# Substitutions in a minibinder against a GyrI-like protein

The binder covered a helical face of its target and the adjoining C-terminal loop, a surface that mixed acidic side chains with exposed hydrophobic ones. The target was a GyrI-like small molecule binding domain-containing protein from Bacillales, possibly a single domain of it.

Target sequence: MEIVIETILNIEGNRGLRRGTFHVLDREFKKNPTFTAAVTAYEWIQSQIRESGFRQTVIEKVTWNENNDITEDVKQIRPIIKDDLPF

Starting sequence of the 94-residue minibinder: SLEEKRREALMEVWNAANTGSREGLDEIKDTLKRYNENLPNIRKLIKDVELVKEKGYDPSLSEEEQRAYMKRLAMILFQRFFPILEEEERALAQ

Structure prediction before any mutation:
Amino acid sequence: MEIVIETILNIEGNRGLRRGTFHVLDREFKKNPTFTAAVTAYEWIQSQIRESGFRQTVIEKVTWNENNDITEDVKQIRPIIKDDLPF
Amino acid sequence: SLEEKRREALMEVWNAANTGSREGLDEIKDTLKRYNENLPNIRKLIKDVELVKEKGYDPSLSEEEQRAYMKRLAMILFQRFFPILEEEERALAQ
Repeated sequence: MEIVIETILNIEGNRGLRRGTFHVLDREFKKNPTFTAAVTAYEWIQSQIRESGFRQTVIEKVTWNENNDITEDVKQIRPIIKDDLPF
Repeated sequence: SLEEKRREALMEVWNAANTGSREGLDEIKDTLKRYNENLPNIRKLIKDVELVKEKGYDPSLSEEEQRAYMKRLAMILFQRFFPILEEEERALAQ
């Protein structure tokens, strides 16, 4: 199946909206649509950062199919500040 | 495929972590063992799961607070798992 992902990234002060259509595995998506969309978006965001020359990027908003906000889910995959176990 | 195996394992850990439960921690451990219990970084992560099981309960928290705390601890395990898989992929490209 296909999903539409939109990203709003701020790359060193330049805010851009991008939209892409991505093929995802039906069985993966049925099991957990939020996870499937978030990992797909994360991989695409990494490619956008690489294309920019690894410039400093702030993830401002990520959605799939217009109304499914996954911004915080994408950020949790690789947080800027690593959490550690308190023990 | 190896990529599909990695994605399935990541999803299982993500789902288990979001339950905020001790049963979720057992599921994480089982997933890590099935993925590759012979990999040193995976064995270390399995020990981290046991540490969270042992020390992740705070008697001063309400039931809702304890579940949220456990979810946070388990999500740290997910965040440690993801780069292990990225490192494995990079090593195979060498």

Binder helix 1 lay along the target's Glu28, Lys31, Asn32 and Phe35. Helix 4 reached from the target's Tyr42 and Ile77 to its tail, Asp83 through Phe87, the end of which also met helix 3. All structures were computed rather than measured, so every effect on binding is a prediction. Each candidate was made from, and compared with, the parent sequence, meaning the best design up to that point.

## The acidic tail and the edge of helix 1

Leucine in place of binder Arg80 was predicted to weaken binding. The arginine had formed a salt bridge with target Asp84 and rested against target Leu85. The candidate could not be placed reliably on the target, but the lost charge pairing was a plausible cause.

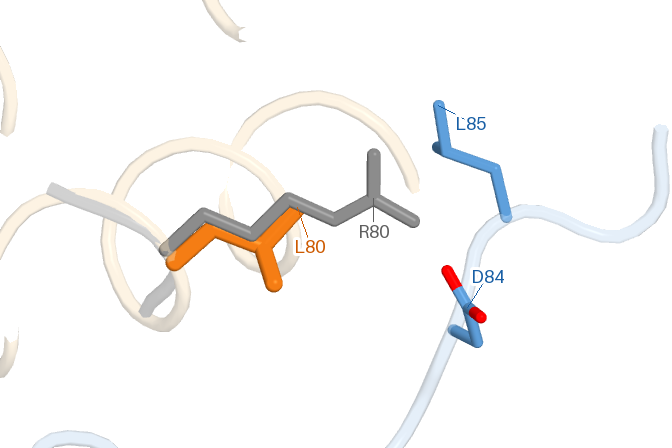
Leucine (new side chain, orange) in place of binder Arg80 (old side chain, gray), with target Asp84 and Leu85 (blue). Each close-up shows one of several predicted models, with close polar atoms joined by dashes; some don't hold up in repeat predictions, and the text doesn't count them.

With tryptophan in place of binder Glu8, affinity was expected to fall. The glutamate had only grazed target Lys31, and the candidate had no dependable bound arrangement. Removing a negative charge near that lysine may have mattered.

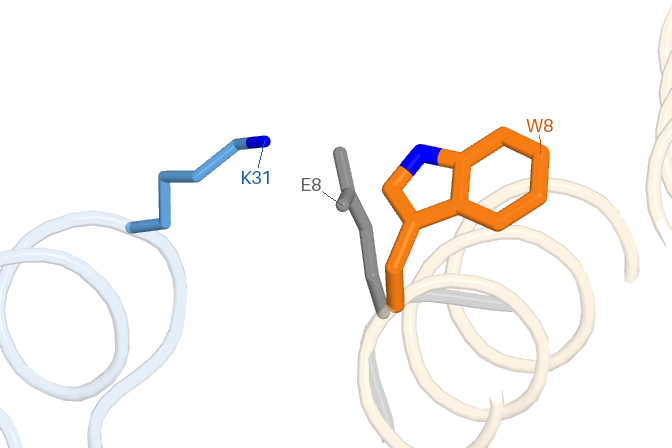
Tryptophan in place of binder Glu8, beside target Lys31.

A candidate combining phenylalanine in place of binder Trp14, threonine in place of Gly56, arginine in place of Lys71 and tyrosine in place of Ile76 was predicted to bind far more weakly. In the parent sequence, Trp14 lay against target Phe35 and Asp73, and Ile76 against target Asp83, Asp84 and Leu85, while the other two made little contact. The modelled complex was uncertain, and no single substitution could be blamed.

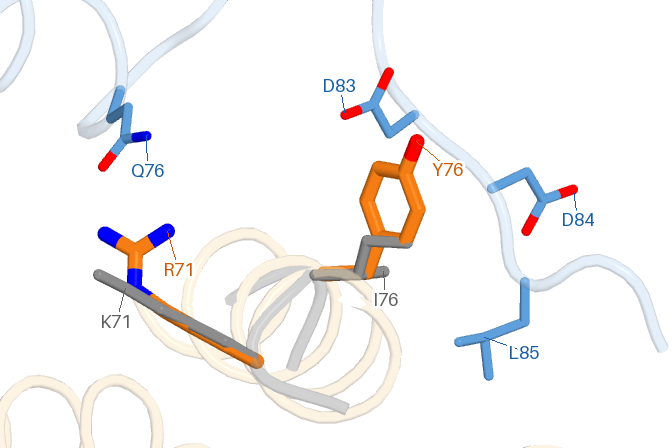
Tyrosine in place of binder Ile76 and arginine in place of Lys71, overlaid on the parent's pose, with target Gln76, Asp83, Asp84 and Leu85.

## The middle of helix 4

Leucine in place of binder Pro83 was expected to enhance affinity, and this candidate became the parent sequence. The proline had made no lasting contact, and the leucine only brushed target Arg78. Elsewhere, binder Trp14 gained contact with target Ile77, while binder Met11 left target Glu28. Because proline lacks the amide hydrogen needed for helical hydrogen bonding, the benefit may have come from a more regular helix 4.

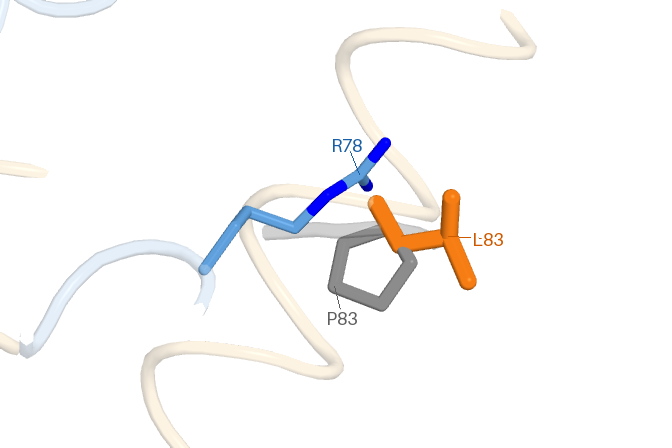
Leucine in place of binder Pro83, near target Arg78.

Much weaker binding was predicted for leucine in place of binder Gln79. The glutamine had hydrogen-bonded to the backbone of target Gln76 and leaned on target Pro79. No reliable complex emerged, but leucine cannot make that bond and may have left a polar backbone group without a partner.

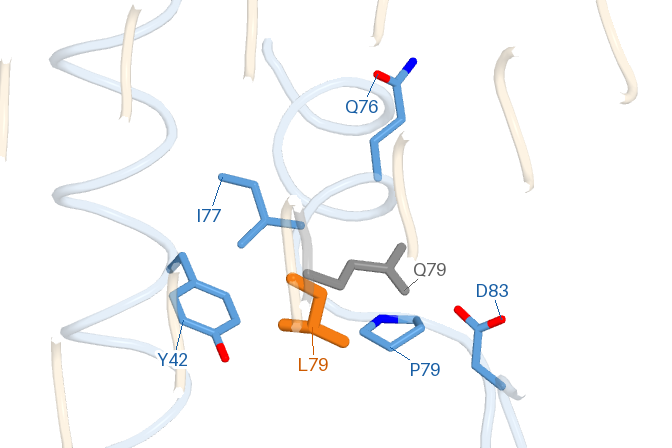
Leucine in place of binder Gln79, with target Tyr42, Gln76, Ile77, Pro79 and Asp83.

## Helix 1 and the tip of the tail

Tryptophan in place of binder Glu8, now alongside Leu83, was expected to reduce affinity. In this parent sequence the glutamate formed a salt bridge with target Lys31, whereas tryptophan merely lay against the lysine, apparently a poor exchange. Binder Trp14 also traded target Ile77 for Gln76.

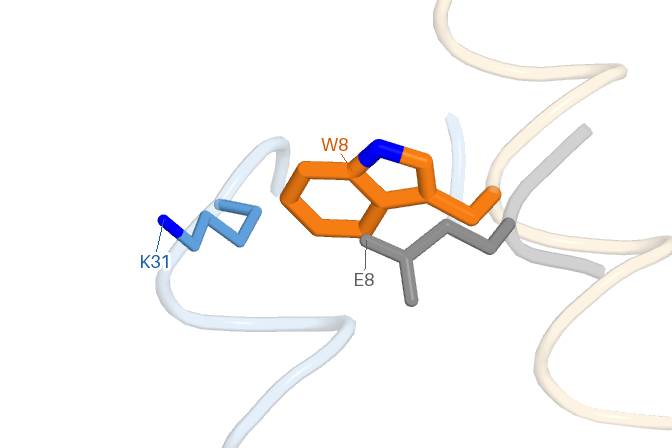
Tryptophan in place of binder Glu8, with target Lys31.

The candidate with serine in place of binder Asn15 was predicted to bind more weakly. Both side chains hydrogen-bonded to target Asn32, so the local contact did not explain the result. Nearby, binder Trp14 lost target Ile77, and binder Met11 regained target Glu28.

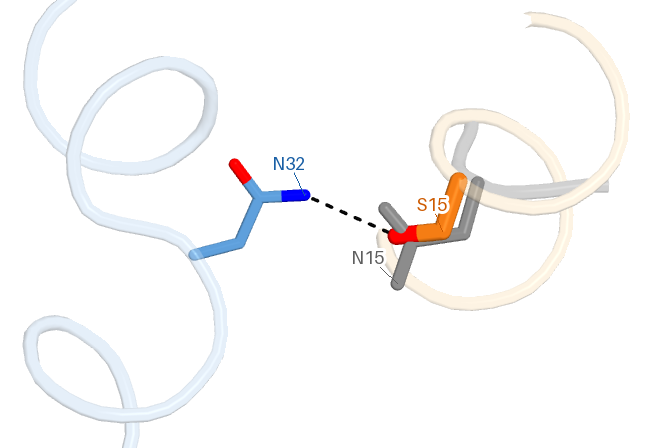
Serine in place of binder Asn15, beside target Asn32.

Alanine in place of binder Tyr69 left predicted affinity about the same and was not kept. The tyrosine had only skimmed target Pro86 and Phe87, and alanine made no persistent contact, suggesting that the ring contributed little.

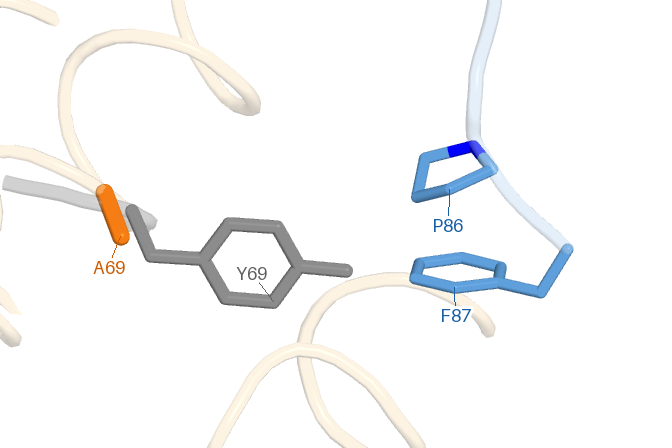
Alanine in place of binder Tyr69, near target Pro86 and Phe87.

Tyrosine in place of binder Trp14 was expected to reduce affinity sharply. The tryptophan had spanned target Phe35, Asp73 and Ile77, whereas the candidate had no trustworthy placement. A smaller ring tipped with a hydroxyl probably could not cover the same surface.

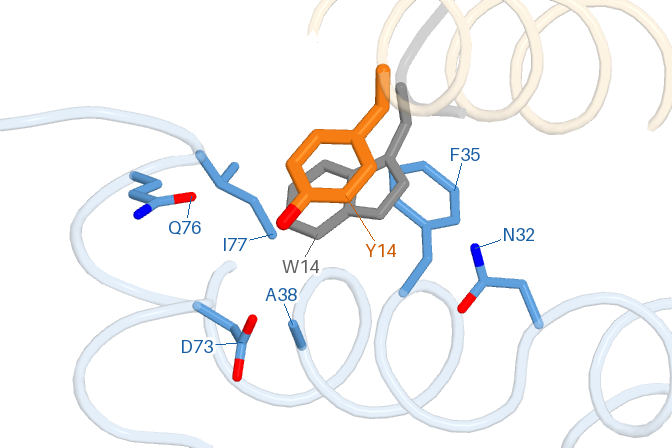
Tyrosine in place of binder Trp14, with target Asn32, Phe35, Ala38, Asp73, Gln76 and Ile77.

A candidate combining arginine in place of binder Glu3, tryptophan in place of Glu8, serine in place of Asn15 and glutamine in place of Asn18 was predicted to bind more tightly, and all four entered the parent sequence. Arg3 formed a salt bridge with target Glu43, where Glu3 had lacked a steady partner. Trp8 gave up the glutamate's salt bridge but spread across target Arg27, Glu28 and Lys31. Ser15 kept the bond to target Asn32, and position 18 still just reached target Gln76. Binder Glu4 and Met11 picked up target Leu25 and Glu28, respectively, while Trp14 lost target Ile77.

Trp8 and Ser15 had each been unfavorable alone, so their company evidently mattered. The new charge pair may have steadied helix 1, but no candidate isolated it.

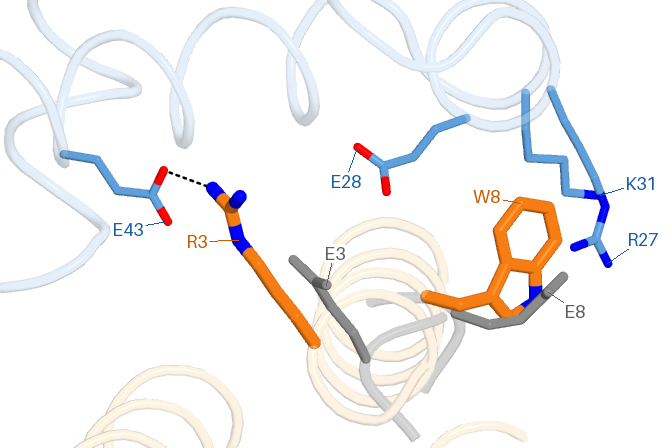
Tryptophan in place of binder Glu8 and arginine in place of Glu3, with target Arg27, Glu28, Lys31 and Glu43.

## Around target Phe35 and along helix 4

Phenylalanine in place of binder Trp14 brought a large drop in predicted affinity. The new ring touched target Asn32 and Phe35 but no longer reached Asp73, and binder Glu4 lost target Leu25. Aromatic character alone seemed insufficient here.

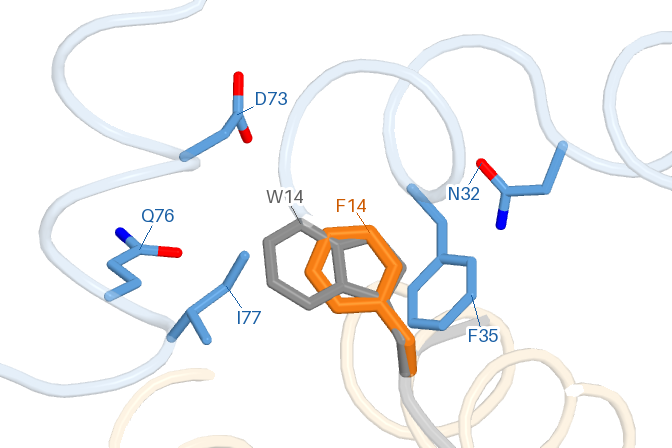
Phenylalanine in place of binder Trp14, with target Asn32, Phe35, Asp73, Gln76 and Ile77.

Together, isoleucine in place of binder Leu51, arginine in place of Tyr69, leucine in place of Phe78 and proline in place of Glu86 were expected to reduce affinity greatly. Positions 51 and 69 kept their contacts. Leu78 lost the phenylalanine's packing against target Phe35 and Ile77, and Pro86 lost a hydrogen bond to target Tyr42 and a salt bridge with target Arg78. Other helix 4 contacts shifted or disappeared, including that of binder Leu73 with target Leu85. Both the lost interactions and a proline-distorted helix could have contributed.

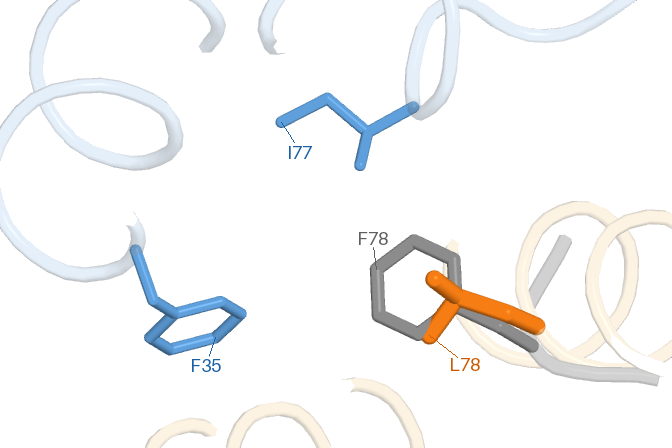
Leucine in place of binder Phe78, with target Phe35 and Ile77.

Tighter binding was predicted for leucine in place of binder Phe81, which was carried into the parent sequence. Neither side chain steadily touched the target. However, binder Arg7 gained hydrogen bonds to target Thr40 and the backbone of Thr36, while binder Glu4, Met11 and Glu86 lost interactions with target Leu25, Glu28 and Tyr42, respectively. The effect was presumably indirect, perhaps through repacking between the binder's helices.

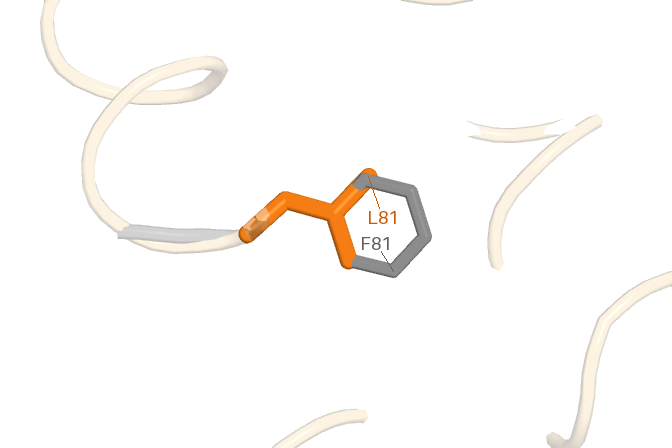
Leucine in place of binder Phe81, with no target residue close enough to draw.

With glutamate in place of binder Trp8, arginine in place of Trp14, leucine in place of Tyr69 and histidine in place of Ile76, the candidate was predicted to bind far more weakly. Its position on the target was unresolved. It had given up the tryptophans covering target Arg27, Glu28, Phe35 and Asp73, along with the isoleucine against the tail. Losing Trp14 was a likely contributor, although the effects could not be separated.

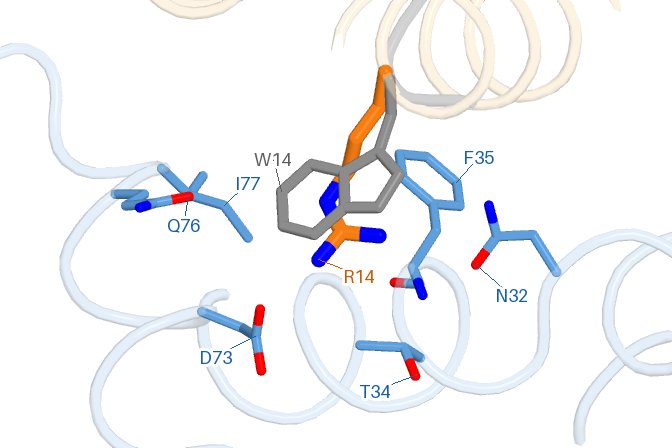
Arginine in place of binder Trp14, overlaid on the parent's pose, with target Asn32, Thr34, Phe35, Asp73, Gln76 and Ile77.

Phenylalanine in place of binder Leu85 was expected to leave affinity essentially unchanged and was not adopted. Neither residue held a contact with the target, and a restored hydrogen bond between binder Glu86 and target Tyr42 brought no evident advantage.

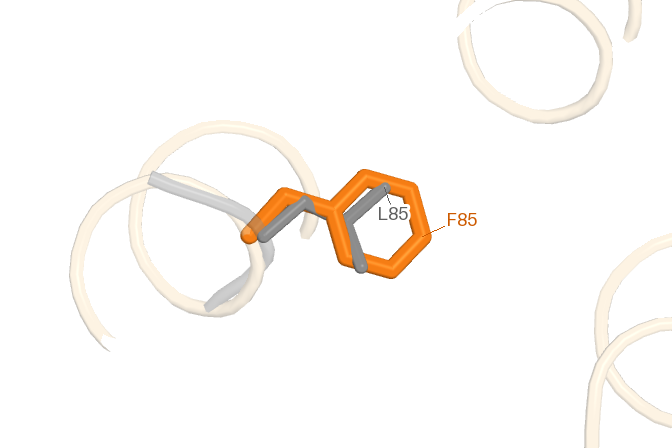
Phenylalanine in place of binder Leu85, with no target residue near enough to show.

Histidine in place of binder Trp14 was predicted to weaken binding severely. It retained target Phe35 but lost Asp73. Binder Trp8 also left target Arg27 and Glu28, and Arg7 lost its bond to target Thr36. Gains elsewhere, including a salt bridge from binder Glu12 to target Lys31, did not compensate. Like tyrosine and phenylalanine, histidine seemed too small to replace the indole.

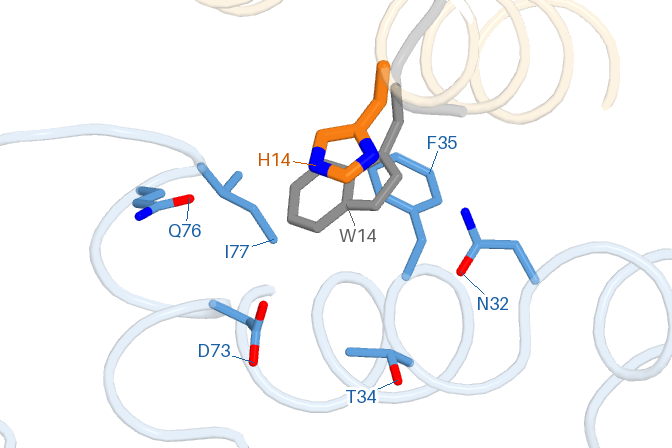
Histidine in place of binder Trp14, with target Asn32, Thr34, Phe35, Asp73, Gln76 and Ile77.

Serine in place of binder Met11, isoleucine in place of Leu51, tyrosine in place of Ile76 and aspartate in place of Glu86 were jointly expected to reduce affinity by a wide margin. Ser11 hydrogen-bonded to target Asn32 and kept Phe35 but lost Lys31. Tyr76 met target Ile80 and Leu85, abandoning Asp83 and Asp84. Ile51 still touched target Phe87, while Asp86 lost a faint contact with target Tyr42. Despite some new contacts elsewhere, binder Arg7 lost its bonds to target Thr36 and Thr40, and Trp8 left target Arg27. The cost could not be assigned to one substitution.

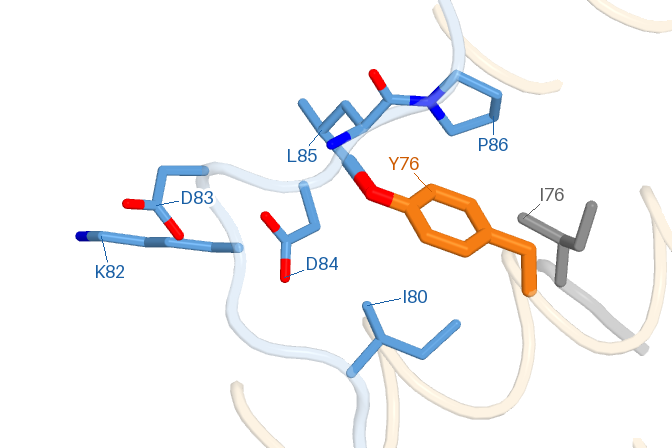
Tyrosine in place of binder Ile76, with target Ile80, Lys82, Asp83, Asp84, Leu85 and Pro86.

## The whole interface

The best design was the candidate that introduced Leu81. It also carried Arg3, Trp8, Ser15, Gln18 and Leu83, had a confidently modelled interface, and was predicted to bind far more tightly than the starting design.

Final sequence: SLREKRRWALMEVWSAAQTGSREGLDEIKDTLKRYNENLPNIRKLIKDVELVKEKGYDPSLSEEEQRAYMKRLAMILFQRLFLILEEEERALAQ

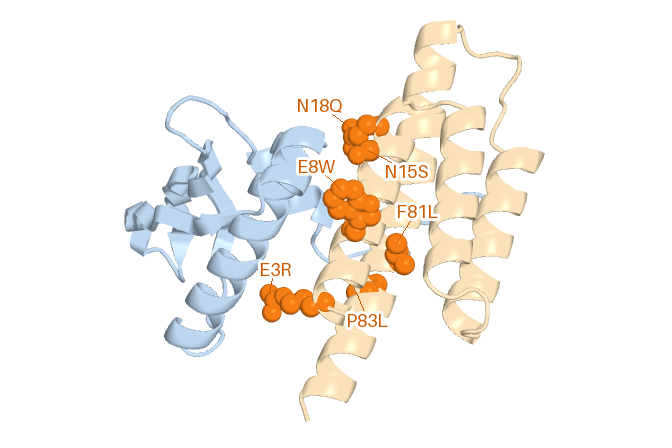
The final complex, with the target in pale blue, the binder in pale orange and side chains that differ from the start as orange spheres.

The predictions most clearly favored tryptophan at binder position 14, spanning target Phe35 and Asp73. Binder Leu10, Met11, Phe78 and Phe82 completed the hydrophobic cover over target Phe35, Tyr42 and Ile77, while binder Leu51, Val52, Leu73 and Ile76 cradled the tail, although none of these was varied alone. Around those patches, the predictions favored glutamine at binder position 79 for the backbone of target Gln76, and arginine at 80 for target Asp84. In the final model, binder Arg7 likewise paired with target Glu28 and Glu43, and binder Arg72 with target Asp83.

Leucine was preferred at binder positions 81 and 83 despite little direct contact, and positions 69 and 85 tolerated the single substitutions tried. The predictions argued against smaller rings at 14, leucine at 79 or 80, and introducing Trp8 or Ser15 alone. Proline in helix 4 also looked unfavorable, as did rings at 76, though the latter appeared only in combinations.